Substitutions in a minibinder directed at NusA

The target was the probable transcription termination protein NusA from Thermoplasmata, possibly a single domain of it: MKIKLTQQEMHYMTIAEGFIHAPIIDCIERSDRITFIVPKGKLGKAIGKEARNIKRLEQIFKKEVRFVEYDEDKKQFIINLFKPFKLDKVVVNEEEKKVSVVVNARDKGKAIGKDGRNITILREIAKRQHDINELKVL

The starting binder was a three-helix design of 67 residues: MSEAERAYEIMRGVVEDAKSLLRSGIISEDEATAIVRHALRKLAPYGDAEGVRRLLDRFLRFVRSQQ

Predicted structure:
């Protein structure tokens, strides 16, 4: 359970913590998106009233900012990870450390993202936080 | 480089980021101060009170120069 953070990601985390007044577990910057992982129960505090913290951090970093709530339960964490897209089904293969998800057909393209941009980020988070070797959208 | 030295260099970078954001008008003085105090608290476990004081003093001097 060793998370390797770049110097820049440590900078983002430290700055963001100063605004949200909650600890941040992990930070993944890819492309023009910064994704913060926050402890269970801290998502509302991280987002702030009317998303004020997200809006402020996006102004400061000039990048898209997302918060994902950690959960020790692997299935629930995957559900959190895919928000706002609802998952119809989550199938976990514990032995191979693989997860498959079914997303509403209407949302599947958005969940994957242009050129797989979104799913690539989600896969990295899943590996870092729950040691998931493969995350597949069916 | 030791863990303490790495932590110091990272937090020094955060202090520089706060200064740059303040100079450019992106954040307020109060916001910059909050960021810097938080960064310096992360250095406290390493026991380098002099290094923390140096960073804080440089930041406060910079803030005064912006008035």
């Amino acid at each position: 359970m060793k998370i390797k953070l770049t110097q820049q990601e440590m900078h983002y985390m430290t700055i963001a913590e100063g605004f949200i007044h909650a600890p941040i577990i992990d930070c993944i910057e890819r492309s023009d998106r910064i994704t913060f992982i926050v402890p269970k129960g801290k998502l509302g505090k991280a987002i702030g009233k009317e998303a004020r913290n997200i809006k402020r951090l996006e102004q400061i970093f000039k990048k898209e900012v997302r918060f994902v709530e950690y959960d020790e339960d692997k299935k629930q964490f995957i559900i959190n990870l895919f928000k706002p897209f609802k998952l119809d089904k989550v199938v976990v293969n514990e032995e191979e450390k693989k997860v498959s998800v079914v997303v509403n057909a209407r949302d599947k393209g958005k969940a994957i993202g242009k050129d797989g941009r979104n799913i690539t980020i989600l896969r990295e988070i899943a590996k870092r936080q729950h040691d998931i070797n493969e995350l597949k959208v069916l | 480089m030791s863990e303490a030295e790495r932590a110091y260099e990272i937090m020094r970078g955060v202090v520089e980021d706060a200064k740059s954001l303040l100079r450019s008008g992106i954040i307020s003085e109060d916001e910059a101060t909050a960021i810097v105090r938080h960064a310096l608290r992360k250095l406290a476990p390493y026991g380098d009170a002099e290094g923390v004081r140096r960073l804080l003093d440089r930041f406060l001097r910079f803030v005064r120069s912006q008035q």

The site was mostly helical. It comprised target residues Q7, M10, H11, T14, I15, E17, G18 and F19, the loop residues L5 and T6 just before them, and R52, R56, Q59 and I60 from a helix later in the chain. All structures and binding changes described here were computed, and none was observed experimentally.

The binder met this surface with its first two helices and the loop between them. From helix 1, I10, V14, D17 and L21 ran across the target from Q7 and M10, past H11 and T14, to I60, which the binder's loop residues I26 and I27 also touched. From helix 2, I35 lay on target I15 and F19, H38 and K42 engaged target T14 and E17, and E31 formed a salt bridge with target R56. Each mutant was made from, and compared with, the best design up to that point, called the baseline.

1. A18M, in helix 1, greatly tightened the binder's predicted grip on the target. The alanine had made no steady contact, whereas the methionine reached target I15. Nearby contacts shifted too: binder V14 moved from target H11 to I15, and binder I26 picked up target Q59. The likely explanation is that a long, flexible, nonpolar side chain filled space that alanine had left empty beside a hydrophobic patch. This mutant became the baseline.

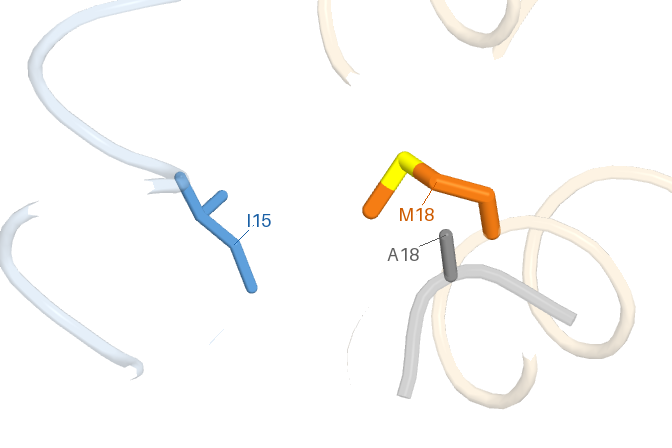
A18M beside target I15, with the old side chain in gray, the new one in orange and target residues in blue. Only one of the repeated predictions is pictured each time, with dashes for its possible hydrogen bonds; a bond that most other predictions lack is treated as absent in the text.

2. I10H, in helix 1, seemed to hurt binding in the model. The isoleucine had rested against target Q7, M10 and H11. Histidine kept the latter two and hydrogen-bonded to target T14 and the backbone of M10, but it left Q7, and binder R6 lost its hydrogen bond to the backbone of target L5. New hydrogen bonds must repay the cost of stripping water from polar groups, and these apparently did not make up for the aliphatic packing. I10 was retained.

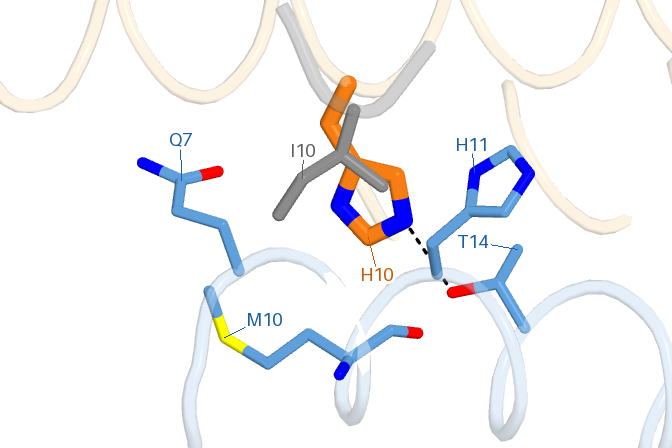
I10H with target Q7, M10, H11 and T14.

3. I27V in the loop, with E31D and I35V in helix 2, was predicted to enhance affinity. Each substitution shortened a side chain by one carbon while preserving its character. Binder I27 had only grazed target R56, but V27 settled against F19. D31 kept the salt bridge to R56 and also touched F19, and V35 covered target I15, G18 and F19 just as isoleucine had. Binder K42 gained target M10, although the hydrogen bonds involving binder R6 and I26 were lost. Shorter side chains may have let the binder sit more snugly around F19, but no single substitution could be credited. All three entered the baseline.

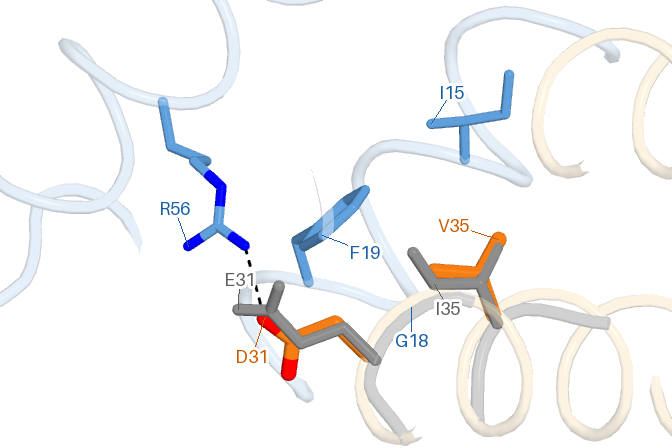
I35V and E31D with target I15, G18, F19 and R56.

4. E3Q and E9R in helix 1, with V52L in helix 3, left the binder holding the target about as tightly as before, by prediction. Binder positions 3 and 52 had no steady contact with either side chain. R9 lay against target Q7, which the glutamate had only brushed, and binder R6 regained its hydrogen bond to the backbone of target L5. These additions at the rim brought no net gain, and the substitutions were not kept.

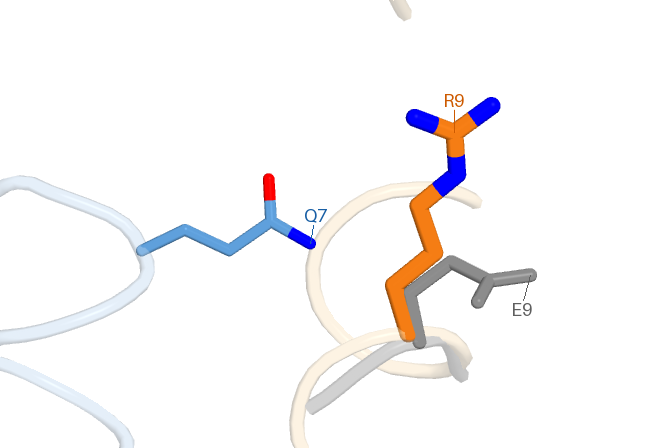
E9R next to target Q7.

5. L56F, introduced into helix 3 of the binder, conserved the computed affinity. Neither leucine nor phenylalanine made steady contact with the target, so the larger ring had nothing to offer the interface. The baseline stayed as it was.

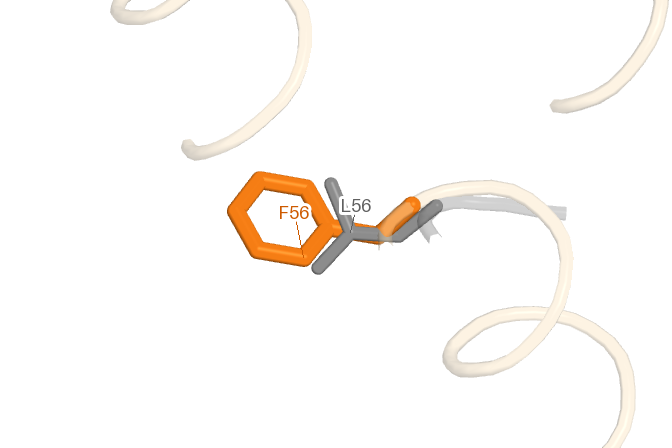
L56F, with no target residue close enough to be drawn.

6. When D31T was introduced into helix 2, the modelled complex was weaker. Threonine still touched target F19, as aspartate had, but a neutral side chain could not form the salt bridge to target R56. That charge pair was the evident loss and probably the cause. D31 was retained.

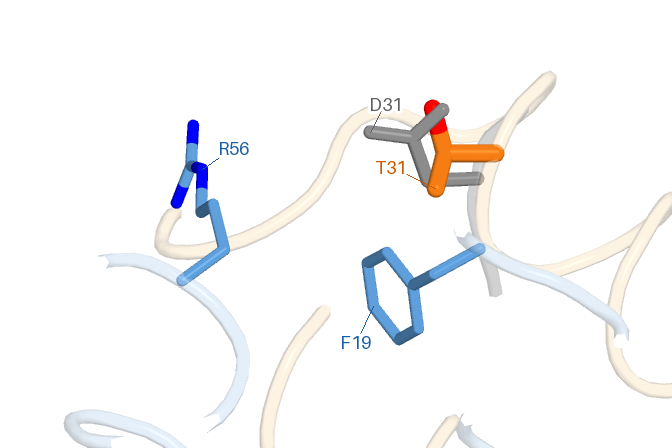
D31T with target F19 and R56.

7. L21A, in helix 1, tightened the predicted grip. The leucine had lain against target I60, and alanine scarcely reached it. However, binder M18 now spread onto target F19 and I60, and binder D17 gained target I15, while D31 slipped away from F19. The leucine had perhaps been crowding the methionine out of a better position. Giving up a contact can pay when a neighbor makes better use of the space. This mutant became the baseline.

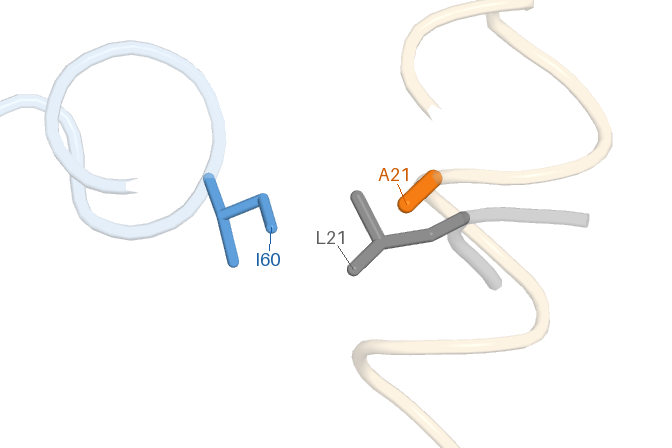
L21A beside target I60.

8. D17L, in helix 1, appeared to harm binding in the calculation. The aspartate had hydrogen-bonded to target H11 and touched I15. Leucine gave up that bond and lay against target I15, I60 and F61, and binder I26 also gained I60. Despite this extra nonpolar contact, binder M18 lost its hold on target I15. One plausible reading is that the branched leucine competed with the methionine for the same patch. It was not carried forward.

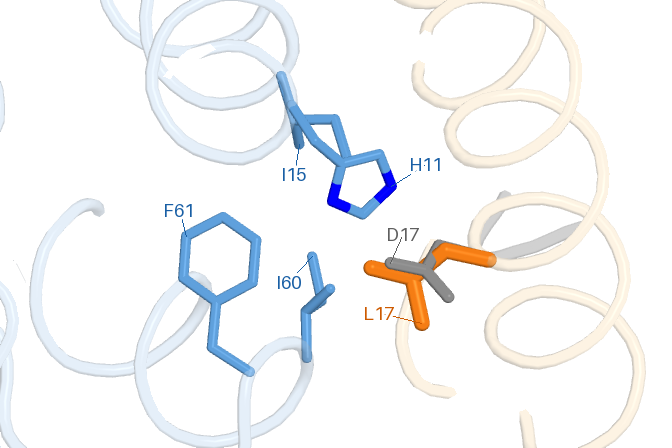
D17L with target H11, I15, I60 and F61.

9. Y46S, in helix 2, was computed to be neutral for affinity. The tyrosine had only skimmed target M10, and serine made no steady contact. A large aromatic residue this far toward the edge evidently contributed little. The baseline was unchanged.

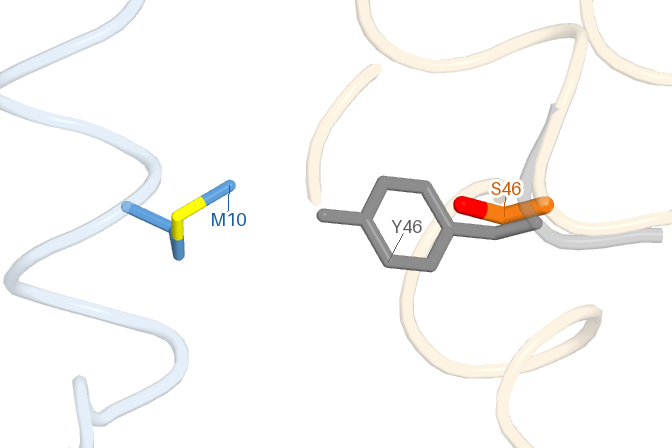
Y46S near target M10.

10. D17K, in helix 1, probably left binding just as tight, to judge from the model. Lysine lost the hydrogen bond to target H11 and lay along I15 and I60, presumably using the aliphatic part of its chain. Since even a charge reversal was tolerated, neither the acid nor its hydrogen bond seemed essential. Unlike leucine, lysine left binder M18 on target I15, which supported the idea that displacing the methionine had been the trouble with D17L. With nothing gained, D17 stayed.

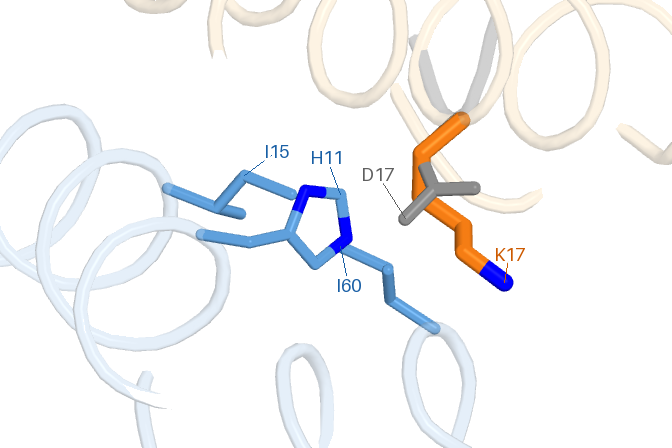
D17K with target H11, I15 and I60.

11. With E50P in helix 3, the predicted affinity was preserved. Binder position 50 made no steady contact with the target before or after. Proline often disrupts a helix, but it is usually accommodated near the first turn, which may be why it was harmless here. It was not adopted.

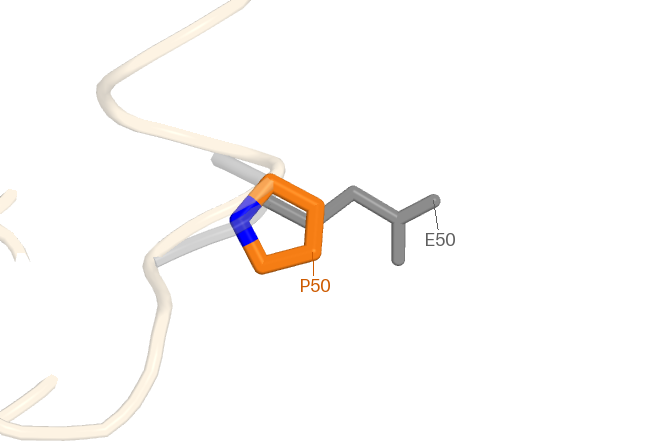
E50P, with no target residue near enough to be shown.

12. When V14E was made in helix 1, the predicted complex was far weaker. The valine had sat against target T14 and I15, in the middle of the interface. The mutant could not be placed reliably on the target, so its contacts were unknown. Most likely the substitution forced a longer, charged side chain into a close, largely nonpolar space with no compensating charge. V14 was retained.

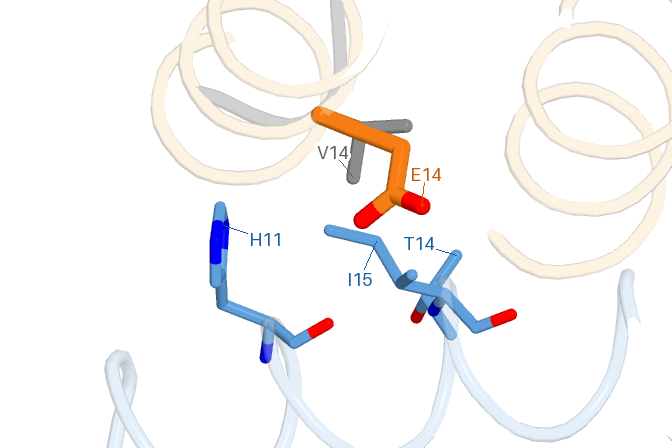
V14E laid onto the earlier design's pose, with target H11, T14 and I15.

13. G13S, in helix 1, neither tightened nor loosened the modelled grip to any clear degree. Serine rested against target H11, which glycine had hardly reached. There was room for a small side chain, but the added contact brought no evident benefit, and the baseline kept its glycine.

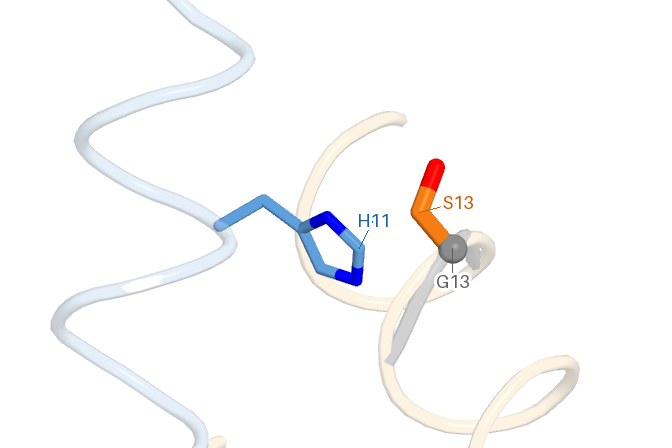
G13S beside target H11.

14. V27Q, in the loop, was predicted to hurt binding severely. In this baseline the valine lay against target F19 and R56. No dependable binding geometry emerged for the glutamine mutant, so the reason could only be inferred. A compact nonpolar group suits an aromatic ring and the aliphatic stem of an arginine, and a longer polar amide probably fitted neither. V27 stayed.

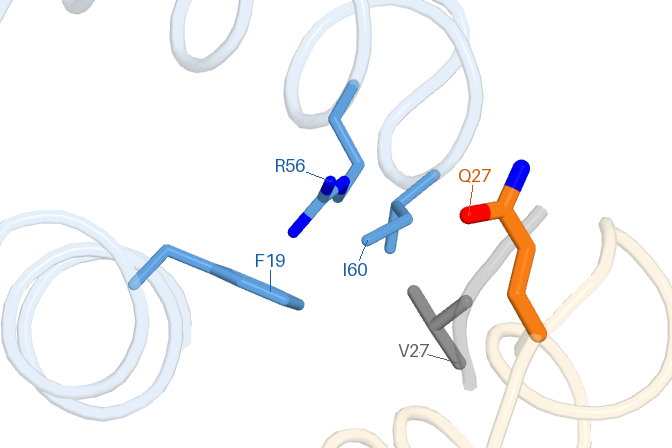
V27Q laid onto the earlier design's pose, with target F19, R56 and I60.

15. D31Y, in helix 2, sharply reduced the computed affinity. Tyrosine lay against target F19 and R56 but gave up the salt bridge. Binder M18 lost target F19, and new contacts from binder M11 to target T14 and from binder V14 to target H11 did not compensate. The penalty exceeded that seen earlier for threonine, suggesting that the bulky ring disturbed the packing around F19 as well as removing the charge. The mutant was set aside.

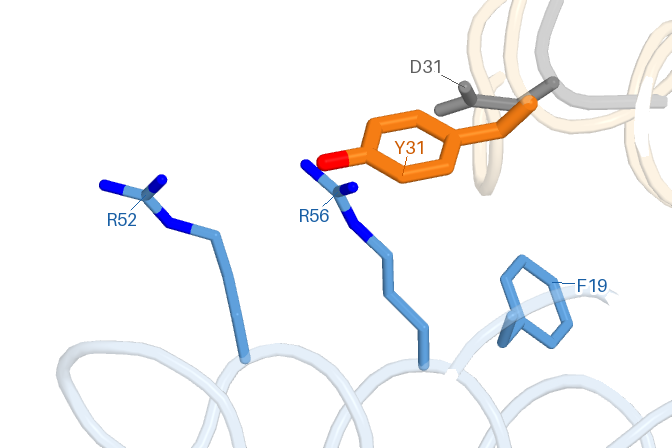
D31Y with target F19, R52 and R56.

16. R6S, I10Y and G13S, made together in helix 1, left the binder holding the target far less tightly in the prediction. Binder R6 had hydrogen-bonded to the backbone of target L5 and T6 and touched Q7, while I10 had covered target Q7, M10 and H11. The mutant gave no trustworthy arrangement to compare with these. G13S alone had been neutral, so suspicion fell on the loss of the arginine, the bulk of the tyrosine, or both. None of the three was kept.

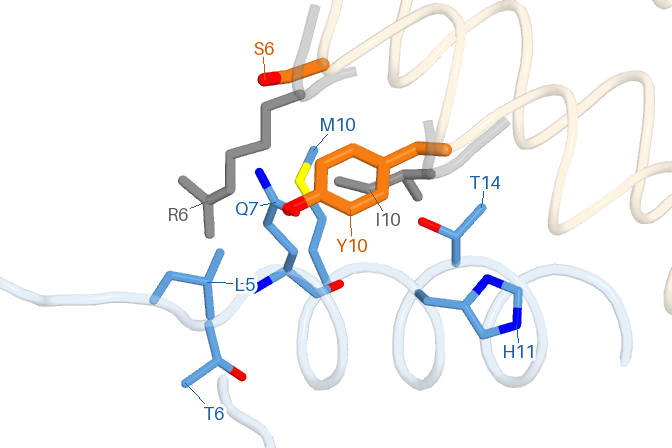
I10Y and R6S with target L5, T6, Q7, M10, H11 and T14.

17. D31E, which restored the original residue in helix 2, conserved the predicted affinity. Glutamate maintained the salt bridge with target R56, and binder I26 gained a contact with the same arginine. Taken with the threonine and tyrosine mutants, this indicated that the negative charge mattered more than the exact length of the acid. It also hinted that the gain in mutant 3 owed more to the valines, although the baseline had changed since. D31 remained.

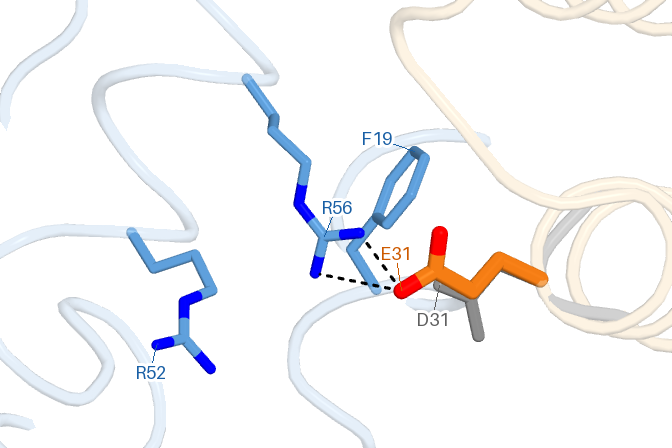
D31E with target F19, R52 and R56.

18. When I10R was introduced into helix 1, the computed complex was weaker. Arginine touched only target M10, giving up the contacts that isoleucine had made with Q7 and H11. As with histidine, a polar side chain seemed a poor replacement for a branched hydrocarbon on this surface. I10 was retained.

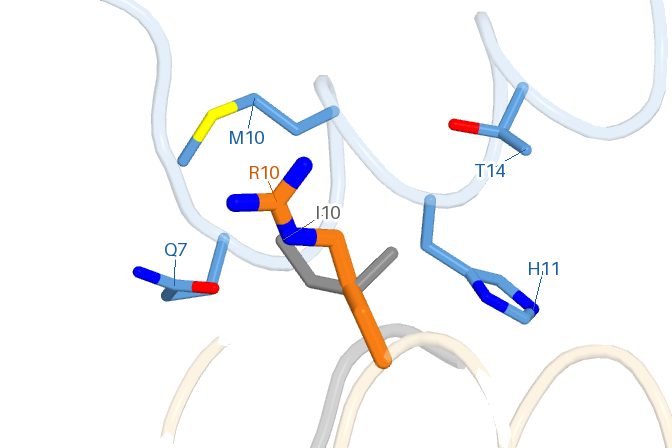
I10R with target Q7, M10, H11 and T14.

The best design overall was mutant 7, which carried A18M, L21A, I27V, E31D and I35V. It was predicted to bind far better than the starting design, and its interface was modelled with confidence.

Its sequence was: MSEAERAYEIMRGVVEDMKSALRSGIVSEDDATAVVRHALRKLAPYGDAEGVRRLLDRFLRFVRSQQ

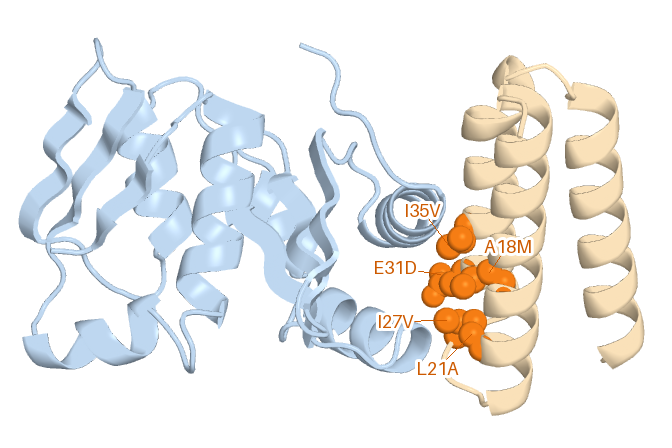
The final complex, with the target in pale blue, the binder in pale orange and the side chains that differ from the start as orange spheres.

The predictions favored a closely fitted nonpolar center over target I15, F19 and I60. Binder position 18 did best with a long, flexible methionine, given room by a small residue at 21. Compact aliphatic side chains suited binder position 10 against target Q7, M10 and H11, position 14 against T14 and I15, and position 27 against F19 and R56. Valine or isoleucine at binder position 35 covered target I15, G18 and F19. At the margin, the predictions favored an acid of either length at binder position 31, paired with target R56. Binder H38 and K42 engaged target E17, and binder R6 reached the backbone of target L5 and T6, though none of these was tested alone.

The changes disfavored by the predictions were polar or charged side chains at binder positions 10, 14 and 27, loss of the acid at 31, especially to a bulky ring, and leucine at 17, where aspartate and lysine both served. Additional contacts were no guarantee of improvement, particularly when they came at the expense of binder M18. The substitutions tried in helix 3 and at binder positions 3, 9, 13 and 46 made little difference to predicted binding.